# A nanobody at the pocket of a peptidylprolyl isomerase

The target was an FKBP-type peptidylprolyl isomerase, an enzyme that interconverts cis and trans peptide bonds preceding proline. The site was a largely aromatic pocket, bordered by loops and charged residues.

Target sequence: MSQVEIQRITPGDGKTFPKTGDLVSIHYVGTLENGKKFDSSRDRGKPFQTNIGVGQVIKGWDEAIPKLSLGEVARLTIPGPLAYGSRGFPGLIPPNATLIFEVELLGIN

Starting nanobody: QVQLQESGGGLVQPGSSLRLSCAASGFTGEFLYSAWVRQAPGKGPEWVSSISDLLGETWYATSVKGRFSISRDNPSKTLYLQMNSLRPEDSAVYYCARSPNILNRDGFEYRGQGTQVTVSS

The two are predicted to dock like this:
Amino acid sequence: MSQVEIQRITPGDGKTFPKTGDLVSIHYVGTLENGKKFDSSRDRGKPFQTNIGVGQVIKGWDEAIPKLSLGEVARLTIPGPLAYGSRGFPGLIPPNATLIFEVELLGIN
Amino acid sequence: QVQLQESGGGLVQPGSSLRLSCAASGFTGEFLYSAWVRQAPGKGPEWVSSISDLLGETWYATSVKGRFSISRDNPSKTLYLQMNSLRPEDSAVYYCARSPNILNRDGFEYRGQGTQVTVSS
Repeated sequence: MSQVEIQRITPGDGKTFPKTGDLVSIHYVGTLENGKKFDSSRDRGKPFQTNIGVGQVIKGWDEAIPKLSLGEVARLTIPGPLAYGSRGFPGLIPPNATLIFEVELLGIN
Repeated sequence: QVQLQESGGGLVQPGSSLRLSCAASGFTGEFLYSAWVRQAPGKGPEWVSSISDLLGETWYATSVKGRFSISRDNPSKTLYLQMNSLRPEDSAVYYCARSPNILNRDGFEYRGQGTQVTVSS
């Protein structure tokens, strides 16, 4: 289990995909495998923005987000090695935890 | 130009209490995850406590659970650590660390310069 599983929920436009270095705007809800939420851009009321494919975010996002088209909603299952690995985030993310993200790709550049 | 500044440390006797504060300046967003980390001389950093700033959920290292309490005031962007029943092994420089998200591969985005806590008779 060393790759991100992508479950497509709502199709995007099927033709506009992020390229390495693009600024993406994403709403997400992150949960542990047991369903416990650890983070949500929706709770903060504004999309998260990052340059994708360049190591600014966890590896699982850098691998999966470029495979989504504009407007797509998908569930990403990200194994621990592609997330925070053995380090985790004390109290919030256990070591080697698999993370579940439901993401919506709202914008590219 | 975001700066975190800890305060409230000092020299106290075992069994005493102290309250640490961490003030943020130059930051206009919202913190998501905040922590206190301590470092004694000759040792690596030790995580003490964390809080989910938005939801208020808290976590503690086994060595401090039941004695320390983390809290925050979101409007003032201030993080606190209430330390009760202090022991000599709690002596360290205490740092606050705060981040507006946890997706950042490098972990905490901001860290303060620390405040010294010394517990000795």

Numbering is sequential along each chain and follows no antibody scheme. All structures and effects on binding were computed, so they are plausible estimates rather than measurements.

## Leu32 to Trp and Pro100 to Gly

In the starting nanobody, Leu32 of CDR1 rested on target Asp39, and Pro100 of CDR3 grazed target Arg44. With tryptophan and glycine in their places, predicted affinity was higher, and this design became the current lead. Trp32 retained the Asp39 contact and reached target Phe89 and Leu92, which binder Ile102 relinquished. Either the broad ring or a more flexible CDR3 may have helped.

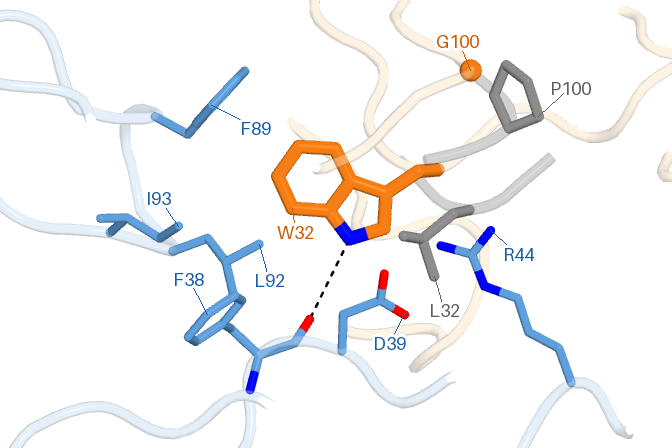
Leu32 to Trp and Pro100 to Gly near target Asp39, Arg44, Phe89 and Leu92, with old side chains gray, new ones orange and target residues blue. Throughout, dashed lines are the polar contacts of just the one model drawn; the discussion ignores those that don't recur across predictions.

## Tyr33 to Ile

Isoleucine replaced a CDR1 tyrosine that lay against target Phe89, Pro90 and Leu92 and hydrogen-bonded to the Pro90 backbone. The design scored far below the current lead and could not be placed reliably. A short aliphatic chain probably supplied neither the ring's surface nor its hydrogen bond.

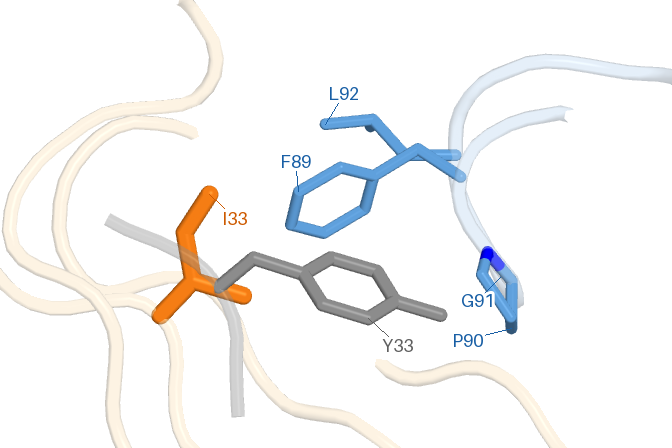
Tyr33 to Ile beside target Phe89, Pro90 and Leu92.

## Asn104 to Val

Binder Asn104, which only brushed target Gln56 and Tyr84, became valine. The calculation disfavored the replacement. Valine made the same glancing contacts, and shifts elsewhere offered no clear explanation. Its branching near the backbone may have suited the loop poorly.

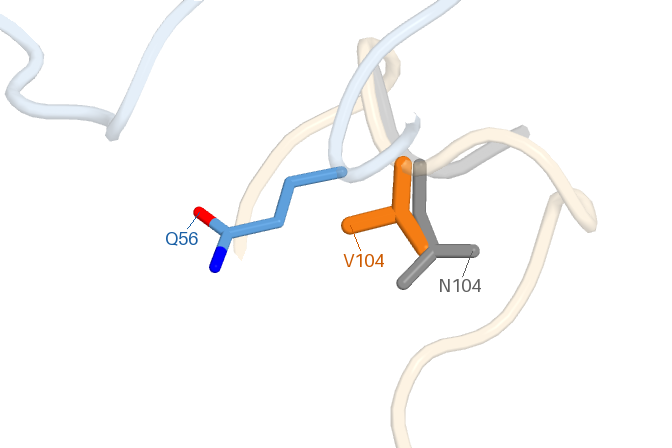
Asn104 to Val beside target Gln56.

## Gly100 to Glu and Ile102 to Tyr

Binder Gly100 had no steady partner, while Ile102 touched target Tyr28, Phe38 and Asp39 and bonded through its backbone to Tyr84. With glutamate and tyrosine substituted, predicted affinity was much lower, and no dependable complex emerged. Crowding at the pocket or lost glycine flexibility could have been responsible.

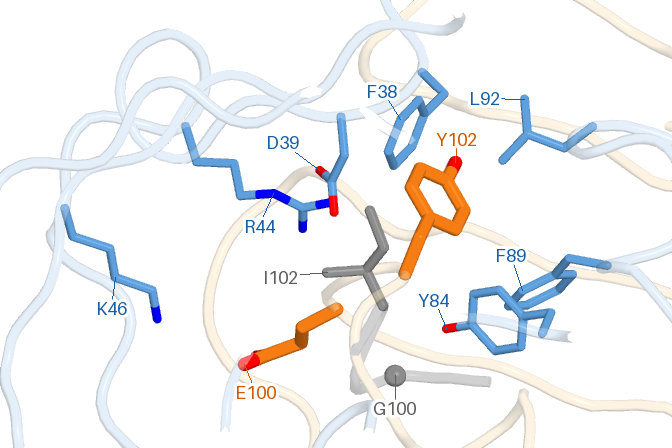
Gly100 to Glu and Ile102 to Tyr near target Phe38, Asp39, Arg44 and Tyr84.

## Trp32 to Tyr and Gly100 to Ser

Tyrosine replaced the binder tryptophan spanning target Asp39, Phe89 and Leu92, and serine replaced the unengaged Gly100. This design was predicted to bind far more weakly, and its orientation was uncertain. Both pairs that removed Gly100 had fared badly, suggesting a conformational role, although neither isolated it.

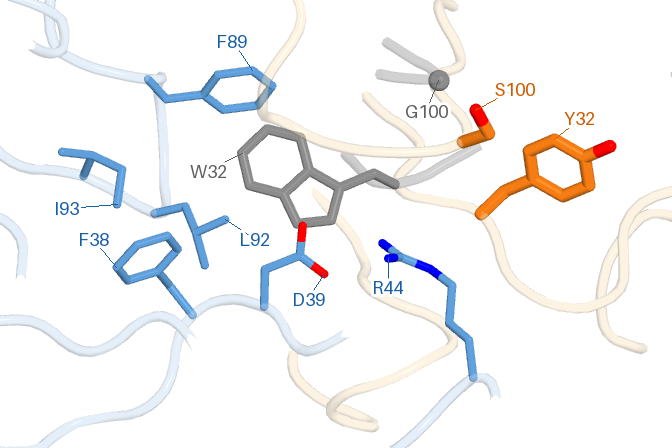
Trp32 to Tyr and Gly100 to Ser near target Asp39, Arg44, Phe89 and Leu92.

## Trp59 to Leu and Arg105 to Gln

Trp59 of CDR2 covered target Gly91 and Leu92 and hydrogen-bonded to the Gly91 backbone. Binder Arg105 met target Gly55 and bonded through its backbone to Arg87. With leucine and glutamine there, the modelled interface deteriorated. Leu59 kept only the packing against Gly91, while Gln105 touched target Ile58 and preserved the Arg87 bond. Binder Trp32 also left target Phe89 and Leu92, so a looser hold on that loop may have contributed.

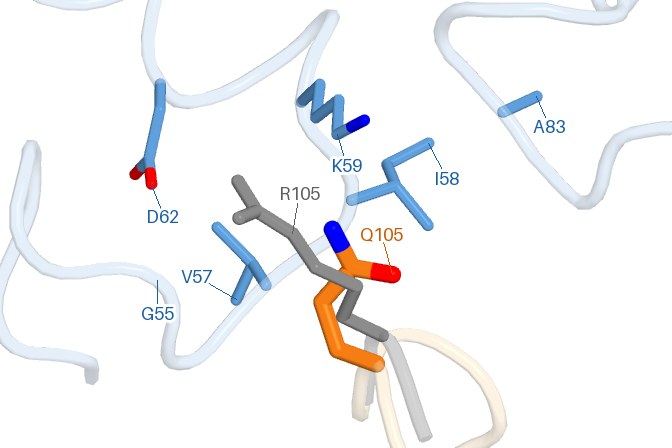
Arg105 to Gln near target Gly55, Ile58 and Asp62.

## Ile102 to Trp and Phe108 to Trp

Tryptophans replaced binder Ile102, seated against target Tyr28, Phe38 and Asp39, and binder Phe108, which skimmed target Phe89. The pair scored below the current lead. Trp102 exchanged target Phe38 for Phe89 and Leu92, and Trp108 settled against Phe89. The added bulk may have fitted poorly despite these new contacts.

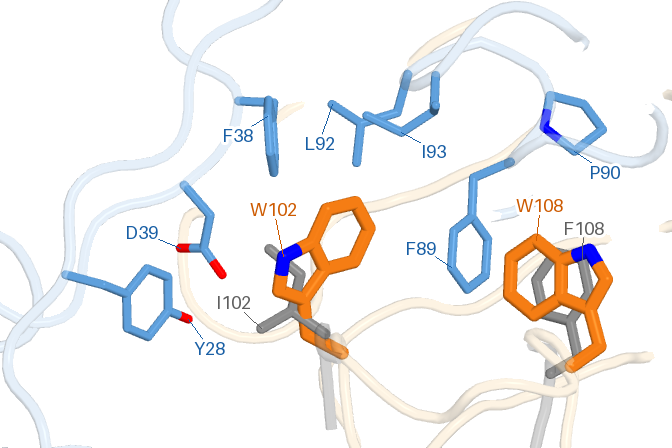
Ile102 to Trp and Phe108 to Trp near target Tyr28, Phe38, Phe89 and Leu92.

## Ile102 to Met

The same isoleucine, against target Tyr28, Phe38 and Asp39, was changed alone to methionine. The design was predicted to bind more tightly and became the current lead. Met102 gave up Tyr28 but reached target Phe89, Leu92 and Ile93, and its backbone bonded to Asp39 as well as Tyr84. Binder Trp32 withdrew from Phe89 and Leu92, while binder Phe31 met target Arg44. A flexible, unbranched chain probably followed this hydrophobic wall more easily.

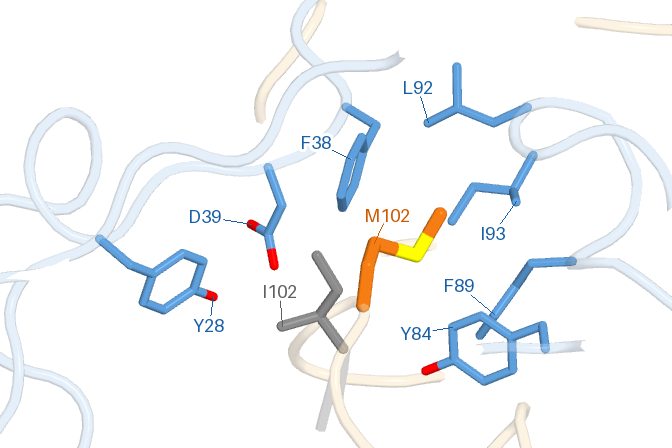
Ile102 to Met among target Phe38, Asp39, Phe89, Leu92 and Ile93.

## Phe31 to Asp and Asn101 to Trp

Binder Phe31, lying on target Arg44, became aspartate, and binder Asn101, lying on target Phe48, became tryptophan. The calculation strongly disfavored the pair and gave no trustworthy arrangement. Although an acid near arginine and a ring near phenylalanine look complementary, lost packing at 31 or excess bulk at 101 may have dominated.

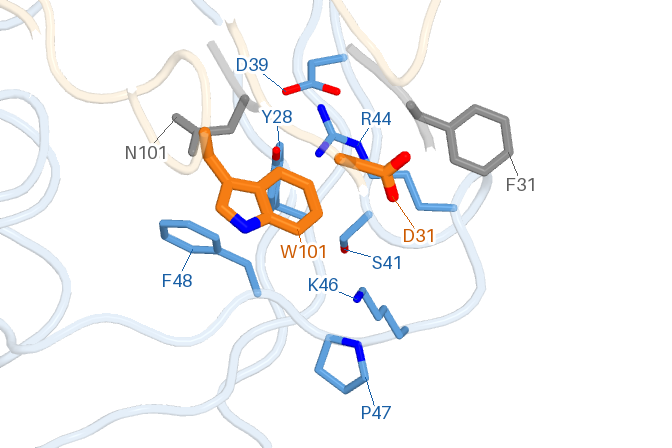
Phe31 to Asp and Asn101 to Trp near target Arg44 and Phe48.

## Asp106 to Trp

Tryptophan replaced a CDR3 aspartate whose backbone hydrogen-bonded to target Arg87. Predicted affinity was lower. Trp106 lost that bond and merely grazed target Gly55, apparently trading a polar interaction for a large ring with little to cover.

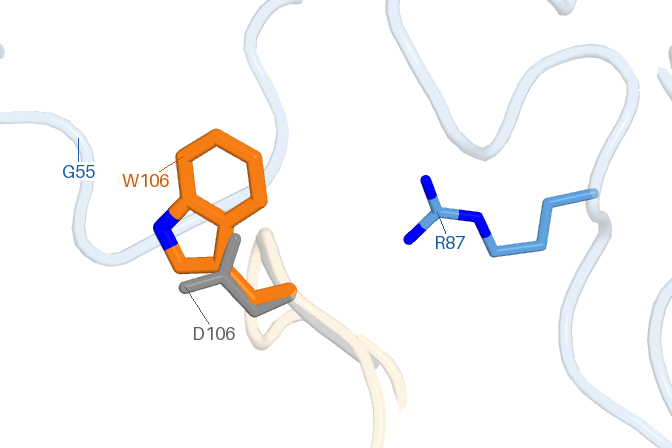
Asp106 to Trp near target Gly55 and Arg87.

## Asn104 to Thr

In the current lead, the backbone of Asn104 bonded to target Tyr84. A design with threonine here scored below it. The bond survived, while binder Met102 lost target Ile93 and binder Leu55 gained target Phe38. Threonine and valine both branch at the beta carbon, which suggested that this turn accommodated such branching poorly.

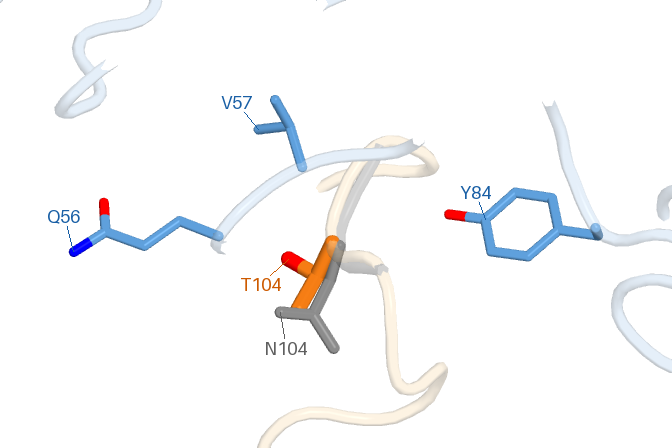
Asn104 to Thr near target Gln56, Val57 and Tyr84.

## Trp59 to Ser

Serine replaced binder Trp59, which covered target Gly91 and Leu92 and bonded to the Gly91 backbone. The calculation favored this design, making it the current lead. Ser59 scarcely reached Gly91, and binder Leu55 and Met102 lost some packing, so the contacts did not explain the gain. The large ring may have carried a steric cost.

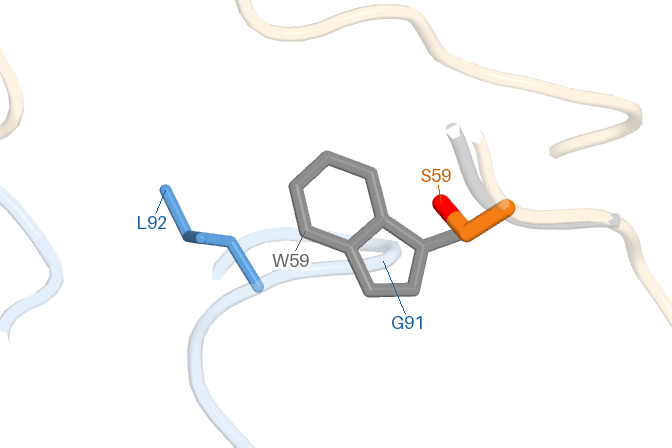
Trp59 to Ser beside target Gly91 and Leu92.

## Leu54 to Lys

Leu54 of CDR2, resting against target Asp39 and Asp43, became lysine. The design was predicted to bind more weakly. Despite the nearby acids, Lys54 found no lasting partner, and binder Tyr33 shifted from target Phe89 and Pro90 toward Phe38 and Asp39. Leucine's packing was probably worth more than an exposed positive charge.

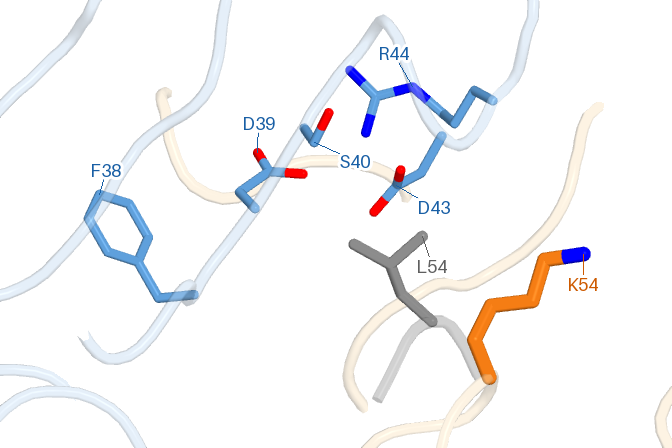
Leu54 to Lys near target Asp39 and Asp43.

## Trp32 to Leu

Binder Trp32, by now without a steady target contact, was returned to leucine. The modelled interface deteriorated. Leu32 touched target Asp39, but binder Phe31 lost both its packing and its backbone bond to target Arg44. Tryptophan may therefore have acted indirectly, by shaping CDR1.

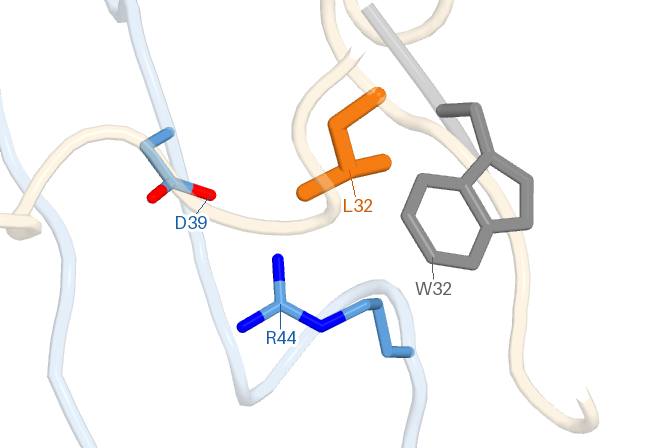
Trp32 to Leu near target Asp39 and Arg44.

## Gly107 to Lys

Lysine replaced a CDR3 glycine in light contact with target Tyr84, Arg87 and Phe89. Predicted affinity was far lower. Lys107 engaged nothing on the target consistently, binder Asn104 lost its bond to Tyr84, and binder Phe31 parted from target Arg44. The loop probably needed glycine's small size or backbone freedom.

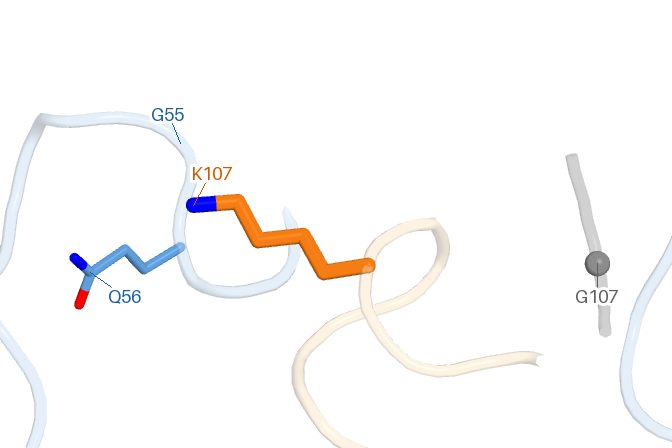
Gly107 to Lys near target Gly55 and Gln56, with the old binder superimposed on the new pose.

## Ser59 to Asn and Arg105 to Lys

Binder Ser59 brushed target Gly91. Binder Arg105 now lay along target Gly55, Val57 and Lys59, hydrogen-bonded to Gln56, Val57 and Arg87, and formed a salt bridge with Asp62. With asparagine and lysine substituted, predicted affinity was essentially unchanged, and the current lead was retained. Asn59 remained peripheral, while Lys105 kept only Gly55, Val57 and the Gln56 backbone bond. The salt bridge thus seemed dispensable, unless Asn59 compensated.

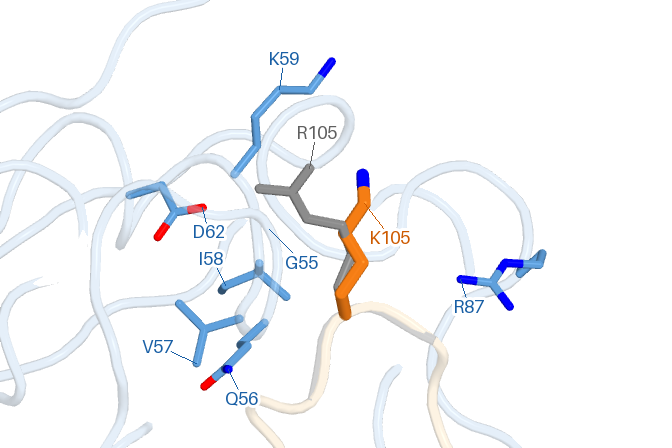
Arg105 to Lys near target Gly55, Gln56, Val57 and Asp62.

## What the predictions favored

The best design carried Leu32 to Trp, Trp59 to Ser, Pro100 to Gly and Ile102 to Met. It scored far above the start, with a confidently modelled interface.

Final nanobody: QVQLQESGGGLVQPGSSLRLSCAASGFTGEFWYSAWVRQAPGKGPEWVSSISDLLGETSYATSVKGRFSISRDNPSKTLYLQMNSLRPEDSAVYYCARSGNMLNRDGFEYRGQGTQVTVSS

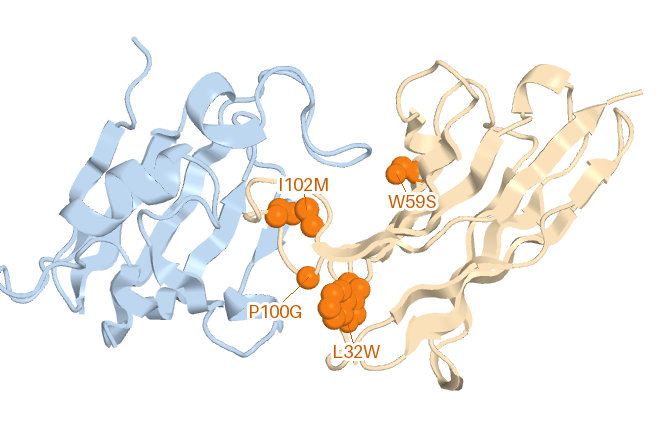
The final complex, with the target pale blue, the binder pale orange and side chains that differ from the start as orange spheres.

CDR3 carried the core of the modelled interface. Leu103, never varied, sat among target Tyr28, Phe48, Ile58, Trp61 and Phe101, and the loop's backbone bonded to target residues including Ile58, Tyr84 and Arg87. The predictions favored flexible, hydrophobic methionine at binder position 102, asparagine at 104, aspartate at 106 and glycine at 107. Glycine at 100 and a long, basic side chain at 105 also seemed suitable, though both were tested only in paired replacements.

Around the rim, the calculation preferred binder Tyr33 against the target's Phe89 loop, tryptophan at 32, leucine at 54 and a small polar residue at 59. It disfavored beta-branching at 104, tryptophan at 106, lysine at 54 or 107, and the paired designs that put large rings at 101 or 102. Side chains compatible with the binder's loop shapes appeared to matter more than added bulk or charge.